An arginine projecting from a helix marked this site on the target, a bacterial OsmC family protein. Around it lay several lysines, a second arginine on a loop, and exposed leucine and isoleucine side chains.

Target sequence: MESKVVWKGGMAFTGSVAGSGYLIPLDSDEEVGGRDLGFRPLQLFAIGLVGCTGMDVISILQKKRVEVTDFEVSAEIERAEQHPKIFTKILLTYKVTGKNIYRKDVERAVELSENKYCPAQAMLVKSAEISHQIIIEEKE

Starting minibinder, 82 residues: GLTLKELNKELKDAAKAILDDPEAVQQVVDFMLNGAEEADEVDDVFMLLIMLADEDDVSPGVKKVLDEALDTVAEEMERRRQ

Predicted complex (target, then binder):
Amino acid sequence: MESKVVWKGGMAFTGSVAGSGYLIPLDSDEEVGGRDLGFRPLQLFAIGLVGCTGMDVISILQKKRVEVTDFEVSAEIERAEQHPKIFTKILLTYKVTGKNIYRKDVERAVELSENKYCPAQAMLVKSAEISHQIIIEEKE
Amino acid sequence: GLTLKELNKELKDAAKAILDDPEAVQQVVDFMLNGAEEADEVDDVFMLLIMLADEDDVSPGVKKVLDEALDTVAEEMERRRQ
């Protein structure tokens, strides 16, 4: 995997990964000289985390033929007060909406992602306390 | 007697030899499914099959058996939940 950012003036950058064809805008907020025209770099760490485990969980639920109609994973993140202001605590919320959702199916999928498959969580757990909660919504 | 460590190694080596033979894998899968009486036991078989199918050195023939077994276990889980 080969990645880069290209400076575009001020605090703005364009990020890319070789072979993907996607471009990601990066910027900072106005208080630190940016124009809010893109993601802060650390926000991509958060998105990478929820995306990584989200893909694990939805893949497992689909293989179990669980009838999922909506699915989201979110993170509430605390950062250190002093530089470097790393992630220190992360609460992952898995929200599964569908028909006849069995909580244990979701719990087992989350546990397998956490303990076996999610490399983003495996990297971040070395410096942050990671916990999760599961919300199930029945669809009529 | 074998020590616990030596027994675990022998079981690991035997499982690896089974994973090279699609017919042997099918027989093990059928045995595990026939022995799974509770919903949790069926789910344990499913989760084991996911991990086995994800191994890097699984041959195409064994991969096919594992993928078909995953479909079969998913159908059995659905049947038990009706």

At the start, the helical arginine, target Arg108, formed salt bridges with Asp43 and Asp44 of binder helix 3, while helix 4 reached target Arg65, Tyr102 and Asp105. All structures and outcomes described here were computed, and remain plausible predictions untested by experiment. Each trial mutated the best binder so far, termed the incumbent.

## Trial 1: Phe46→Gln

Phe46, in binder helix 3, rested against target Lys63 and Lys64. Predicted binding strength for Phe46→Gln was far higher than for the starting design, and the variant became the incumbent. Gln46 kept the packing against Lys64 and hydrogen-bonded to it. The binder also shifted, bringing its Asp43, Ile50 and Ala53 against target Arg108, Lys64 and Lys63, respectively. An amide probably suited the lysine better than a ring did.

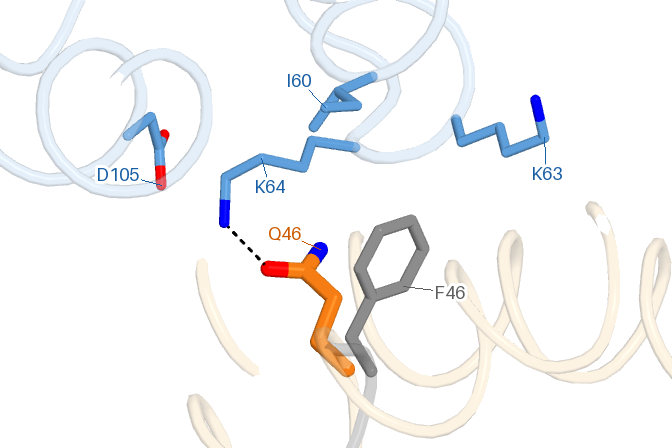
Phe46→Gln, with the old side chain gray, the new one orange, and target Ile60, Lys63, Lys64 and Asp105 blue. Only one of the repeated predictions is pictured each time, with dashes for its possible hydrogen bonds; the text goes by what most predictions agree on, which may be fewer bonds.

## Trial 2: Arg81→Tyr

Arg81, in helix 4, lay against target Tyr102 and formed a salt bridge with Asp105. The modelled interface after Arg81→Tyr was far less stable. Tyrosine touched both partners and hydrogen-bonded to Asp105, which apparently could not replace the charge pairing.

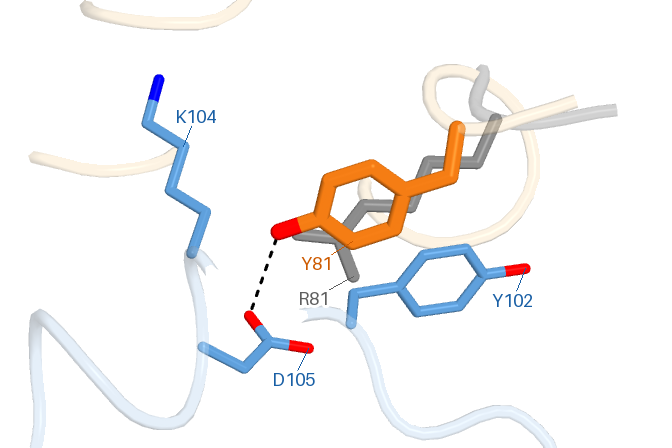
Arg81→Tyr beside target Tyr102, Lys104 and Asp105.

## Trial 3: Leu2→Met + Asp71→Thr

Loop residue Leu2 had no persistent target contact, whereas Asp71 in helix 4 paired with target Arg65. Relative to the incumbent, expected affinity was lowered. Met2 found no partner, and Thr71 replaced the salt bridge with a hydrogen bond. Neither mutation's effect was isolated.

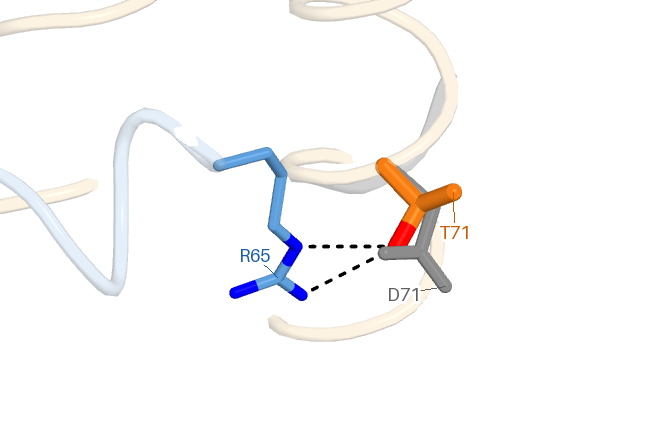
Asp71→Thr beside target Arg65.

## Trial 4: Met51→Asn + Arg81→Phe

Met51, in helix 3, covered target Leu112 and Lys116, while Arg81 engaged Tyr102 and Asp105. Computed binding strength seemed far below the incumbent's. The variant could not be placed reliably on the target; lost nonpolar packing, lost charge or both may have been responsible.

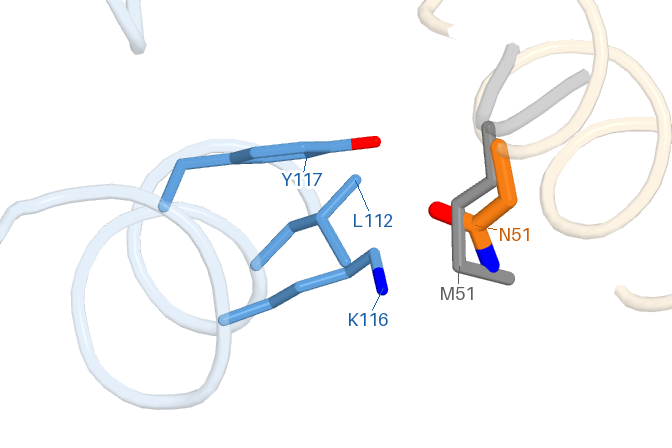
Met51→Asn, overlaid on the earlier pose, near target Leu112, Lys116 and Tyr117.

## Trial 5: Ile50→Tyr + Arg81→Phe

Ile50, in helix 3, sat among target Ile60, Lys63 and Lys64, and Arg81 met Tyr102 and Asp105. The interface after these mutations was predicted to be much less stable. No trustworthy binding geometry emerged. Crowding at position 50 and removal of the salt bridge were both possible causes.

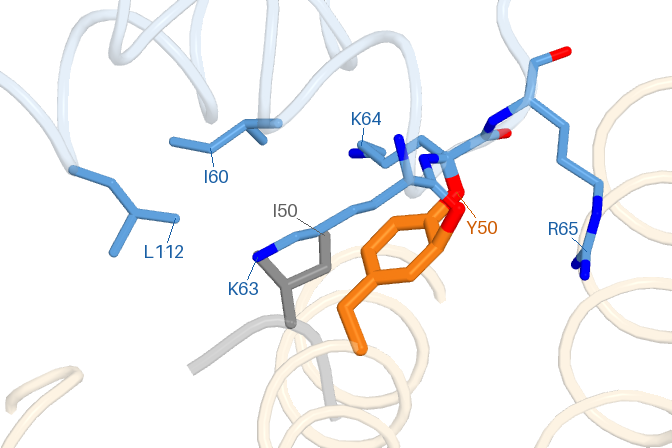
Ile50→Tyr among target Ile60, Lys63 and Lys64.

## Trial 6: Met47→Gln + Leu70→Phe

Met47 in helix 3 leaned on target Arg108 and Leu112, and Leu70 in helix 4 on Lys63. With both replaced, predicted affinity was sharply lowered. Phe70 additionally reached target Arg65, and Gln47 retained Arg108, but binder positions 47 and 51 both lost Leu112. Uncovering that leucine may have contributed.

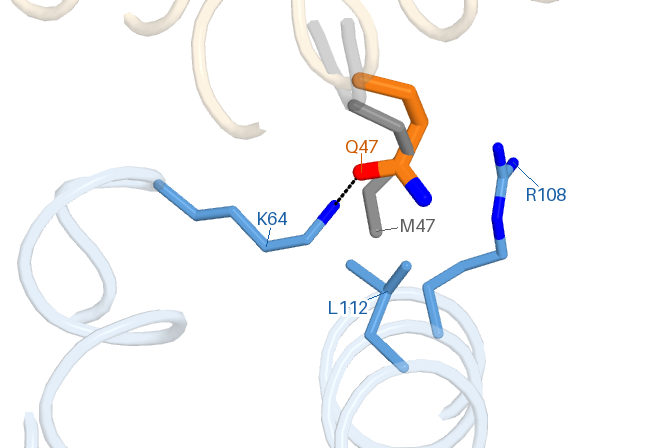
Met47→Gln near target Lys64, Arg108 and Leu112.

## Trial 7: Asp67→Gln + Gln82→Trp

Asp67, in helix 4, held target Arg65 through a salt bridge and a backbone hydrogen bond; terminal Gln82 had no regular partner. Modelled binding strength fell far below that of the incumbent. The variant's placement was uncertain. Neutralizing Asp67 was a plausible cause, although the tryptophan could not be excluded.

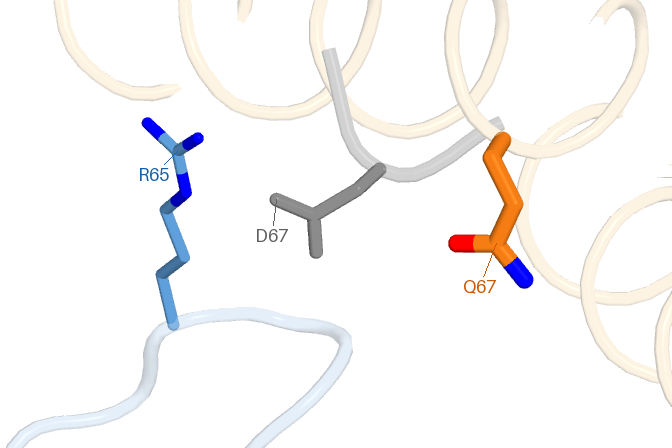
Asp67→Gln beside target Arg65.

## Trial 8: Ile50→Lys

Ile50, which contacted target Ile60, Lys63 and Lys64, was here mutated alone. The computed interface after Ile50→Lys was far less stable. No dependable pose was found, probably because a positive charge between two lysines had replaced hydrophobic packing with repulsion.

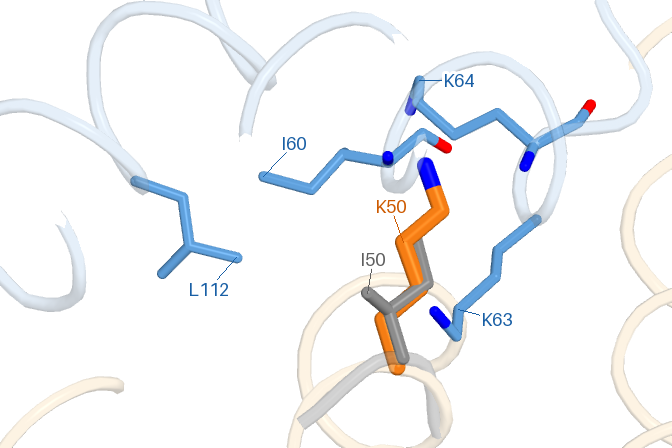
Ile50→Lys, overlaid on the earlier pose, among target Ile60, Lys63 and Lys64.

## Trial 9: Gln46→Asn

Gln46 lay along target Lys64 and hydrogen-bonded to it. Relative to the incumbent, Gln46→Asn lowered the expected affinity. Asn46 only grazed the lysine, suggesting that an amide shorter by one methylene lacked the necessary reach.

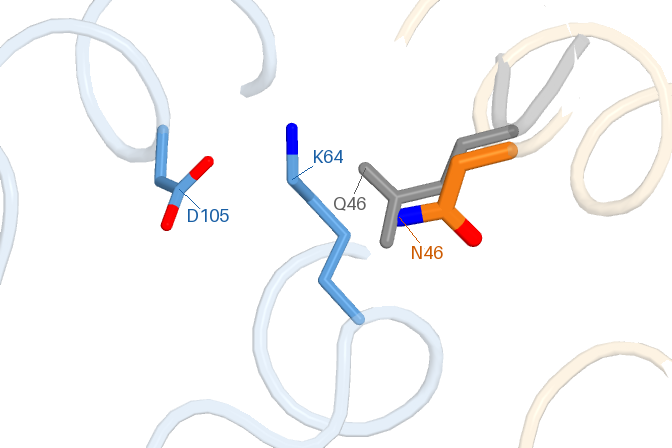
Gln46→Asn near target Lys64 and Asp105.

## Trial 10: Met77→Leu

Met77, in helix 4, only brushed target Asp105. Predicted binding strength for Met77→Leu seemed about level with the incumbent, which was retained. Leu77 made no lasting contact, consistent with a peripheral position.

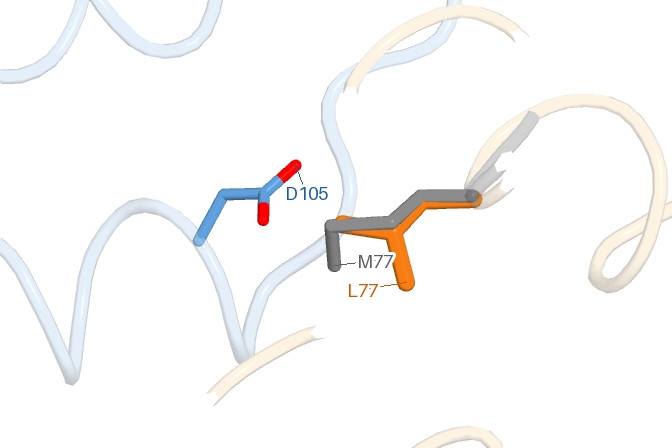
Met77→Leu near target Asp105.

## Trial 11: Leu4→Ile + Asn8→Asp + Asp71→Thr

Leu4 and Asn8, in helix 1, lacked stable target contacts, while Asp71 paired with target Arg65. The modelled interface after these mutations was more stable, and all three were carried forward. Ile4 settled against target Glu111, Leu112 and Asn115, Asp8 formed a salt bridge with Lys116, and Thr71 hydrogen-bonded to Arg65. Binder Leu2 also gained a backbone hydrogen bond to target Arg108. Recruitment of helix 1 probably explained the gain, though no single mutation could be credited.

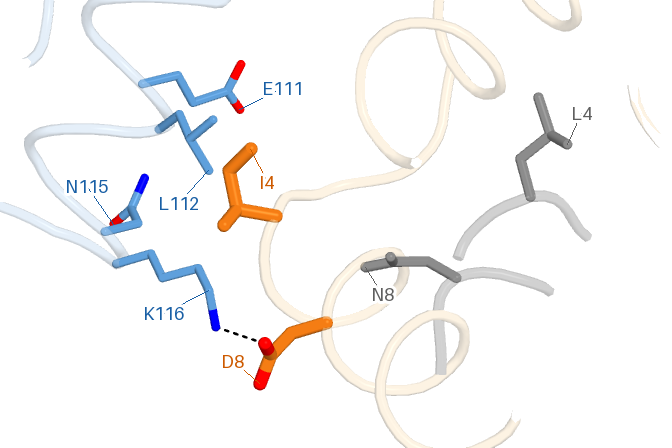
Leu4→Ile + Asn8→Asp, with the old binder overlaid on the new pose, near target Glu111, Leu112, Asn115 and Lys116.

## Trial 12: Ile4→Ala + Asp43→Gln

Ile4 touched target Glu111, Leu112 and Asn115; Asp43 bridged target Lys64 and Arg108, close to the like-charged Asp105. Together the mutations greatly lowered predicted affinity. Ala4 lost its contacts, and Gln43 exchanged its salt bridges for hydrogen bonds to Asp105 and Arg108. Any relief of repulsion was apparently outweighed.

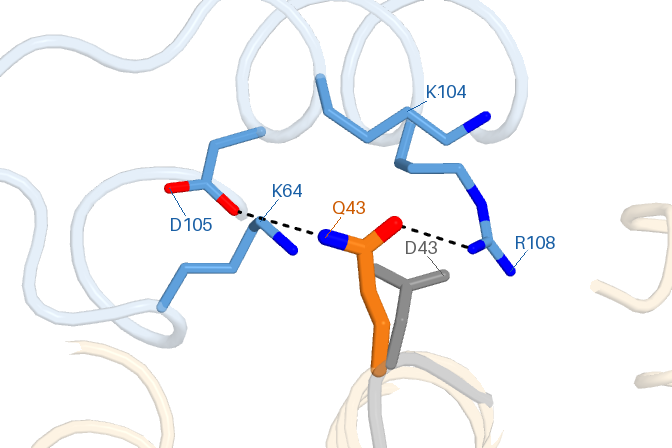
Asp43→Gln among target Lys64, Lys104, Asp105 and Arg108.

## Trial 13: Asp8→Glu + Ile50→Trp + Met77→Ile

Asp8 paired with target Lys116, Ile50 nestled against Ile60, Lys63 and Lys64, and Met77 skimmed Asp105. Computed binding strength seemed far lower than for the incumbent. The binding mode was unresolved. Tryptophan's bulk was a likely cause, but was not tested separately.

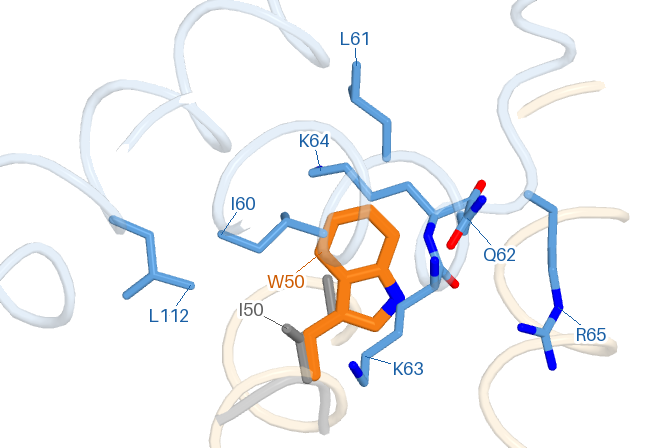
Ile50→Trp, overlaid on the earlier pose, near target Ile60, Lys63, Lys64 and Leu112.

## Trial 14: Ala53→His

Ala53, in helix 3, made marginal contact with target Lys63. The modelled interface after Ala53→His was about as stable as before, and alanine was kept. His53 packed against Lys63 while binder Asp54 lost target Tyr117, changes that may have cancelled.

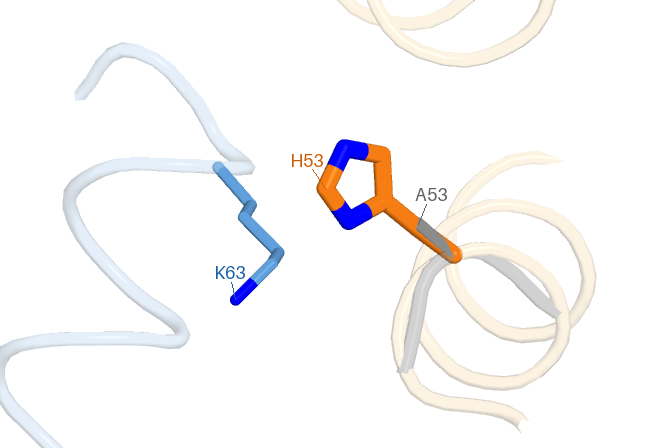
Ala53→His beside target Lys63.

## Trial 15: Arg81→Gln

Arg81 still engaged target Tyr102 and Asp105. Relative to the incumbent, Arg81→Gln lowered the expected affinity. Gln81 touched and hydrogen-bonded to Tyr102, but binder Glu78 lost its own bond to that tyrosine. As in trial 2, the missing salt bridge was the probable cost.

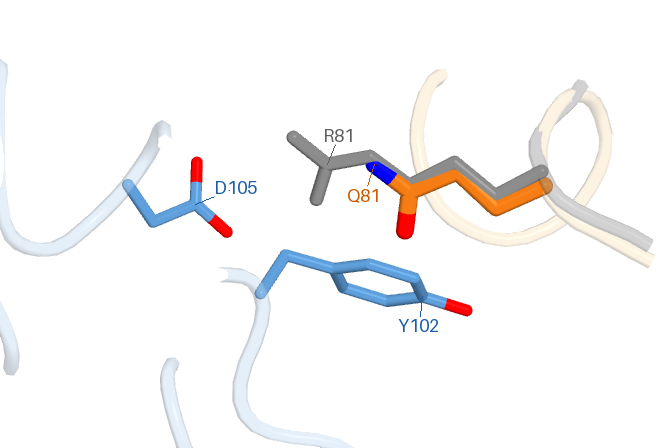
Arg81→Gln beside target Tyr102 and Asp105.

## Trial 16: Ala14→Val + Glu38→Asn

Neither Ala14 in helix 1 nor Glu38 in a loop consistently touched the target. Predicted binding strength seemed higher than for the incumbent, and both mutations were adopted. The new residues also stayed clear of the target, so the contacts did not explain the gain.

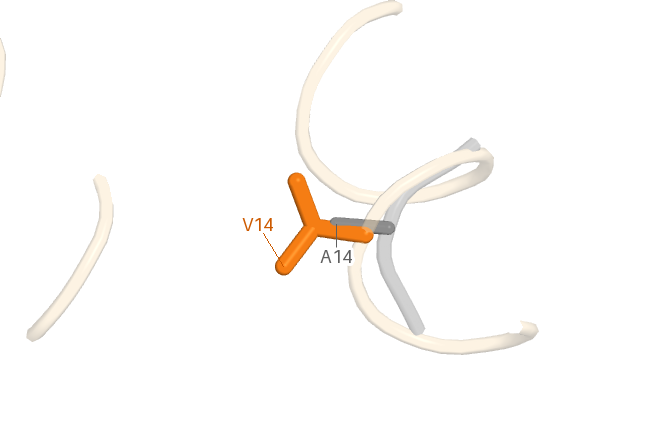
Ala14→Val, with no target residue near enough to draw.

## Trial 17: Glu37→Lys + Gly61→Glu

Glu37, in a loop, and Gly61, in helix 4, likewise lacked target partners. The computed interface after these mutations was more stable, and the variant became the incumbent. No new contact accounted for this. Replacing a flexible glycine might have steadied the helix, but that remained conjecture.

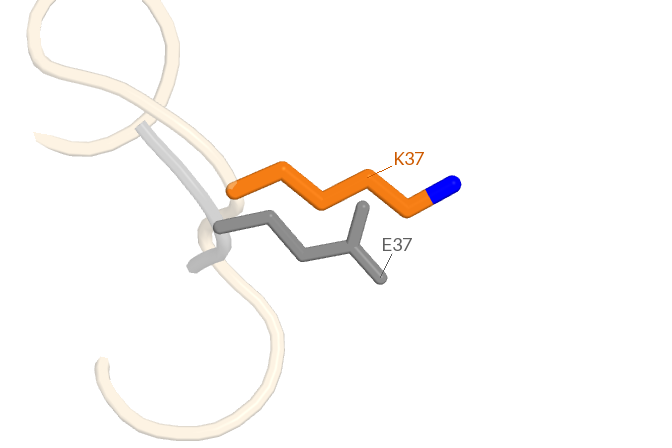
Glu37→Lys, with no target residue close enough to appear.

## Trial 18: Ile4→Gln + Asp43→Glu + Arg81→His

Ile4 lay on target Glu111, Leu112 and Asn115, Asp43 bridged Lys64 and Arg108, and Arg81 met Tyr102 and Asp105. With all three replaced, predicted affinity was greatly lowered. Glu43 kept its salt bridges, but Gln4 made only glancing contacts and His81 lost Asp105. Binder Leu2 and Asp44 also lost their bonds to target Arg108, and Met47 left Leu112. The penalty was probably shared among these losses.

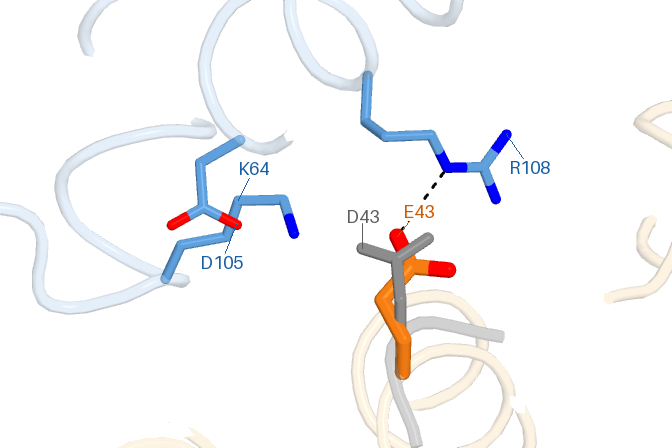
Asp43→Glu among target Lys64, Asp105 and Arg108.

The best design overall was therefore that of trial 17, predicted to bind far better than the start. It carried Leu4→Ile + Asn8→Asp + Ala14→Val + Glu37→Lys + Glu38→Asn + Phe46→Gln + Gly61→Glu + Asp71→Thr.

Final sequence: GLTIKELDKELKDVAKAILDDPEAVQQVVDFMLNGAKNADEVDDVQMLLIMLADEDDVSPEVKKVLDEALTTVAEEMERRRQ

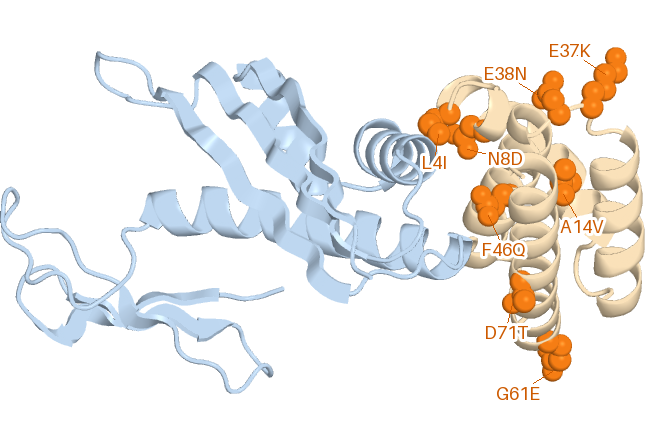
The final complex, with the target pale blue, the binder pale orange, and side chains that differ from the start as orange spheres.

The predictions favored a binder that met this basic surface with acidic side chains: Asp43 against target Lys64 and Arg108, Asp44 against Arg108, Asp67 against Arg65 and Asp8 against Lys116. Among these they favored moderately sized nonpolar residues, with binder Ile4, Met47 and Met51 around target Leu112, and Ile50 against target Ile60 and the neighboring lysines. Single mutations gave the clearest support to glutamine at binder position 46, long enough to hydrogen-bond to target Lys64, and arginine at 81, paired with target Asp105. Positions 53 and 77 tolerated the substitutions tested there alone.

The predictions disfavored lysine at position 50, a shorter amide at 46 and an uncharged residue at 81. Less certainly, since the mutations came in combination, they also disfavored aromatic bulk at 50, polar residues at 4, 47 or 51, alanine at 4, and loss of negative charge at 43 or 67.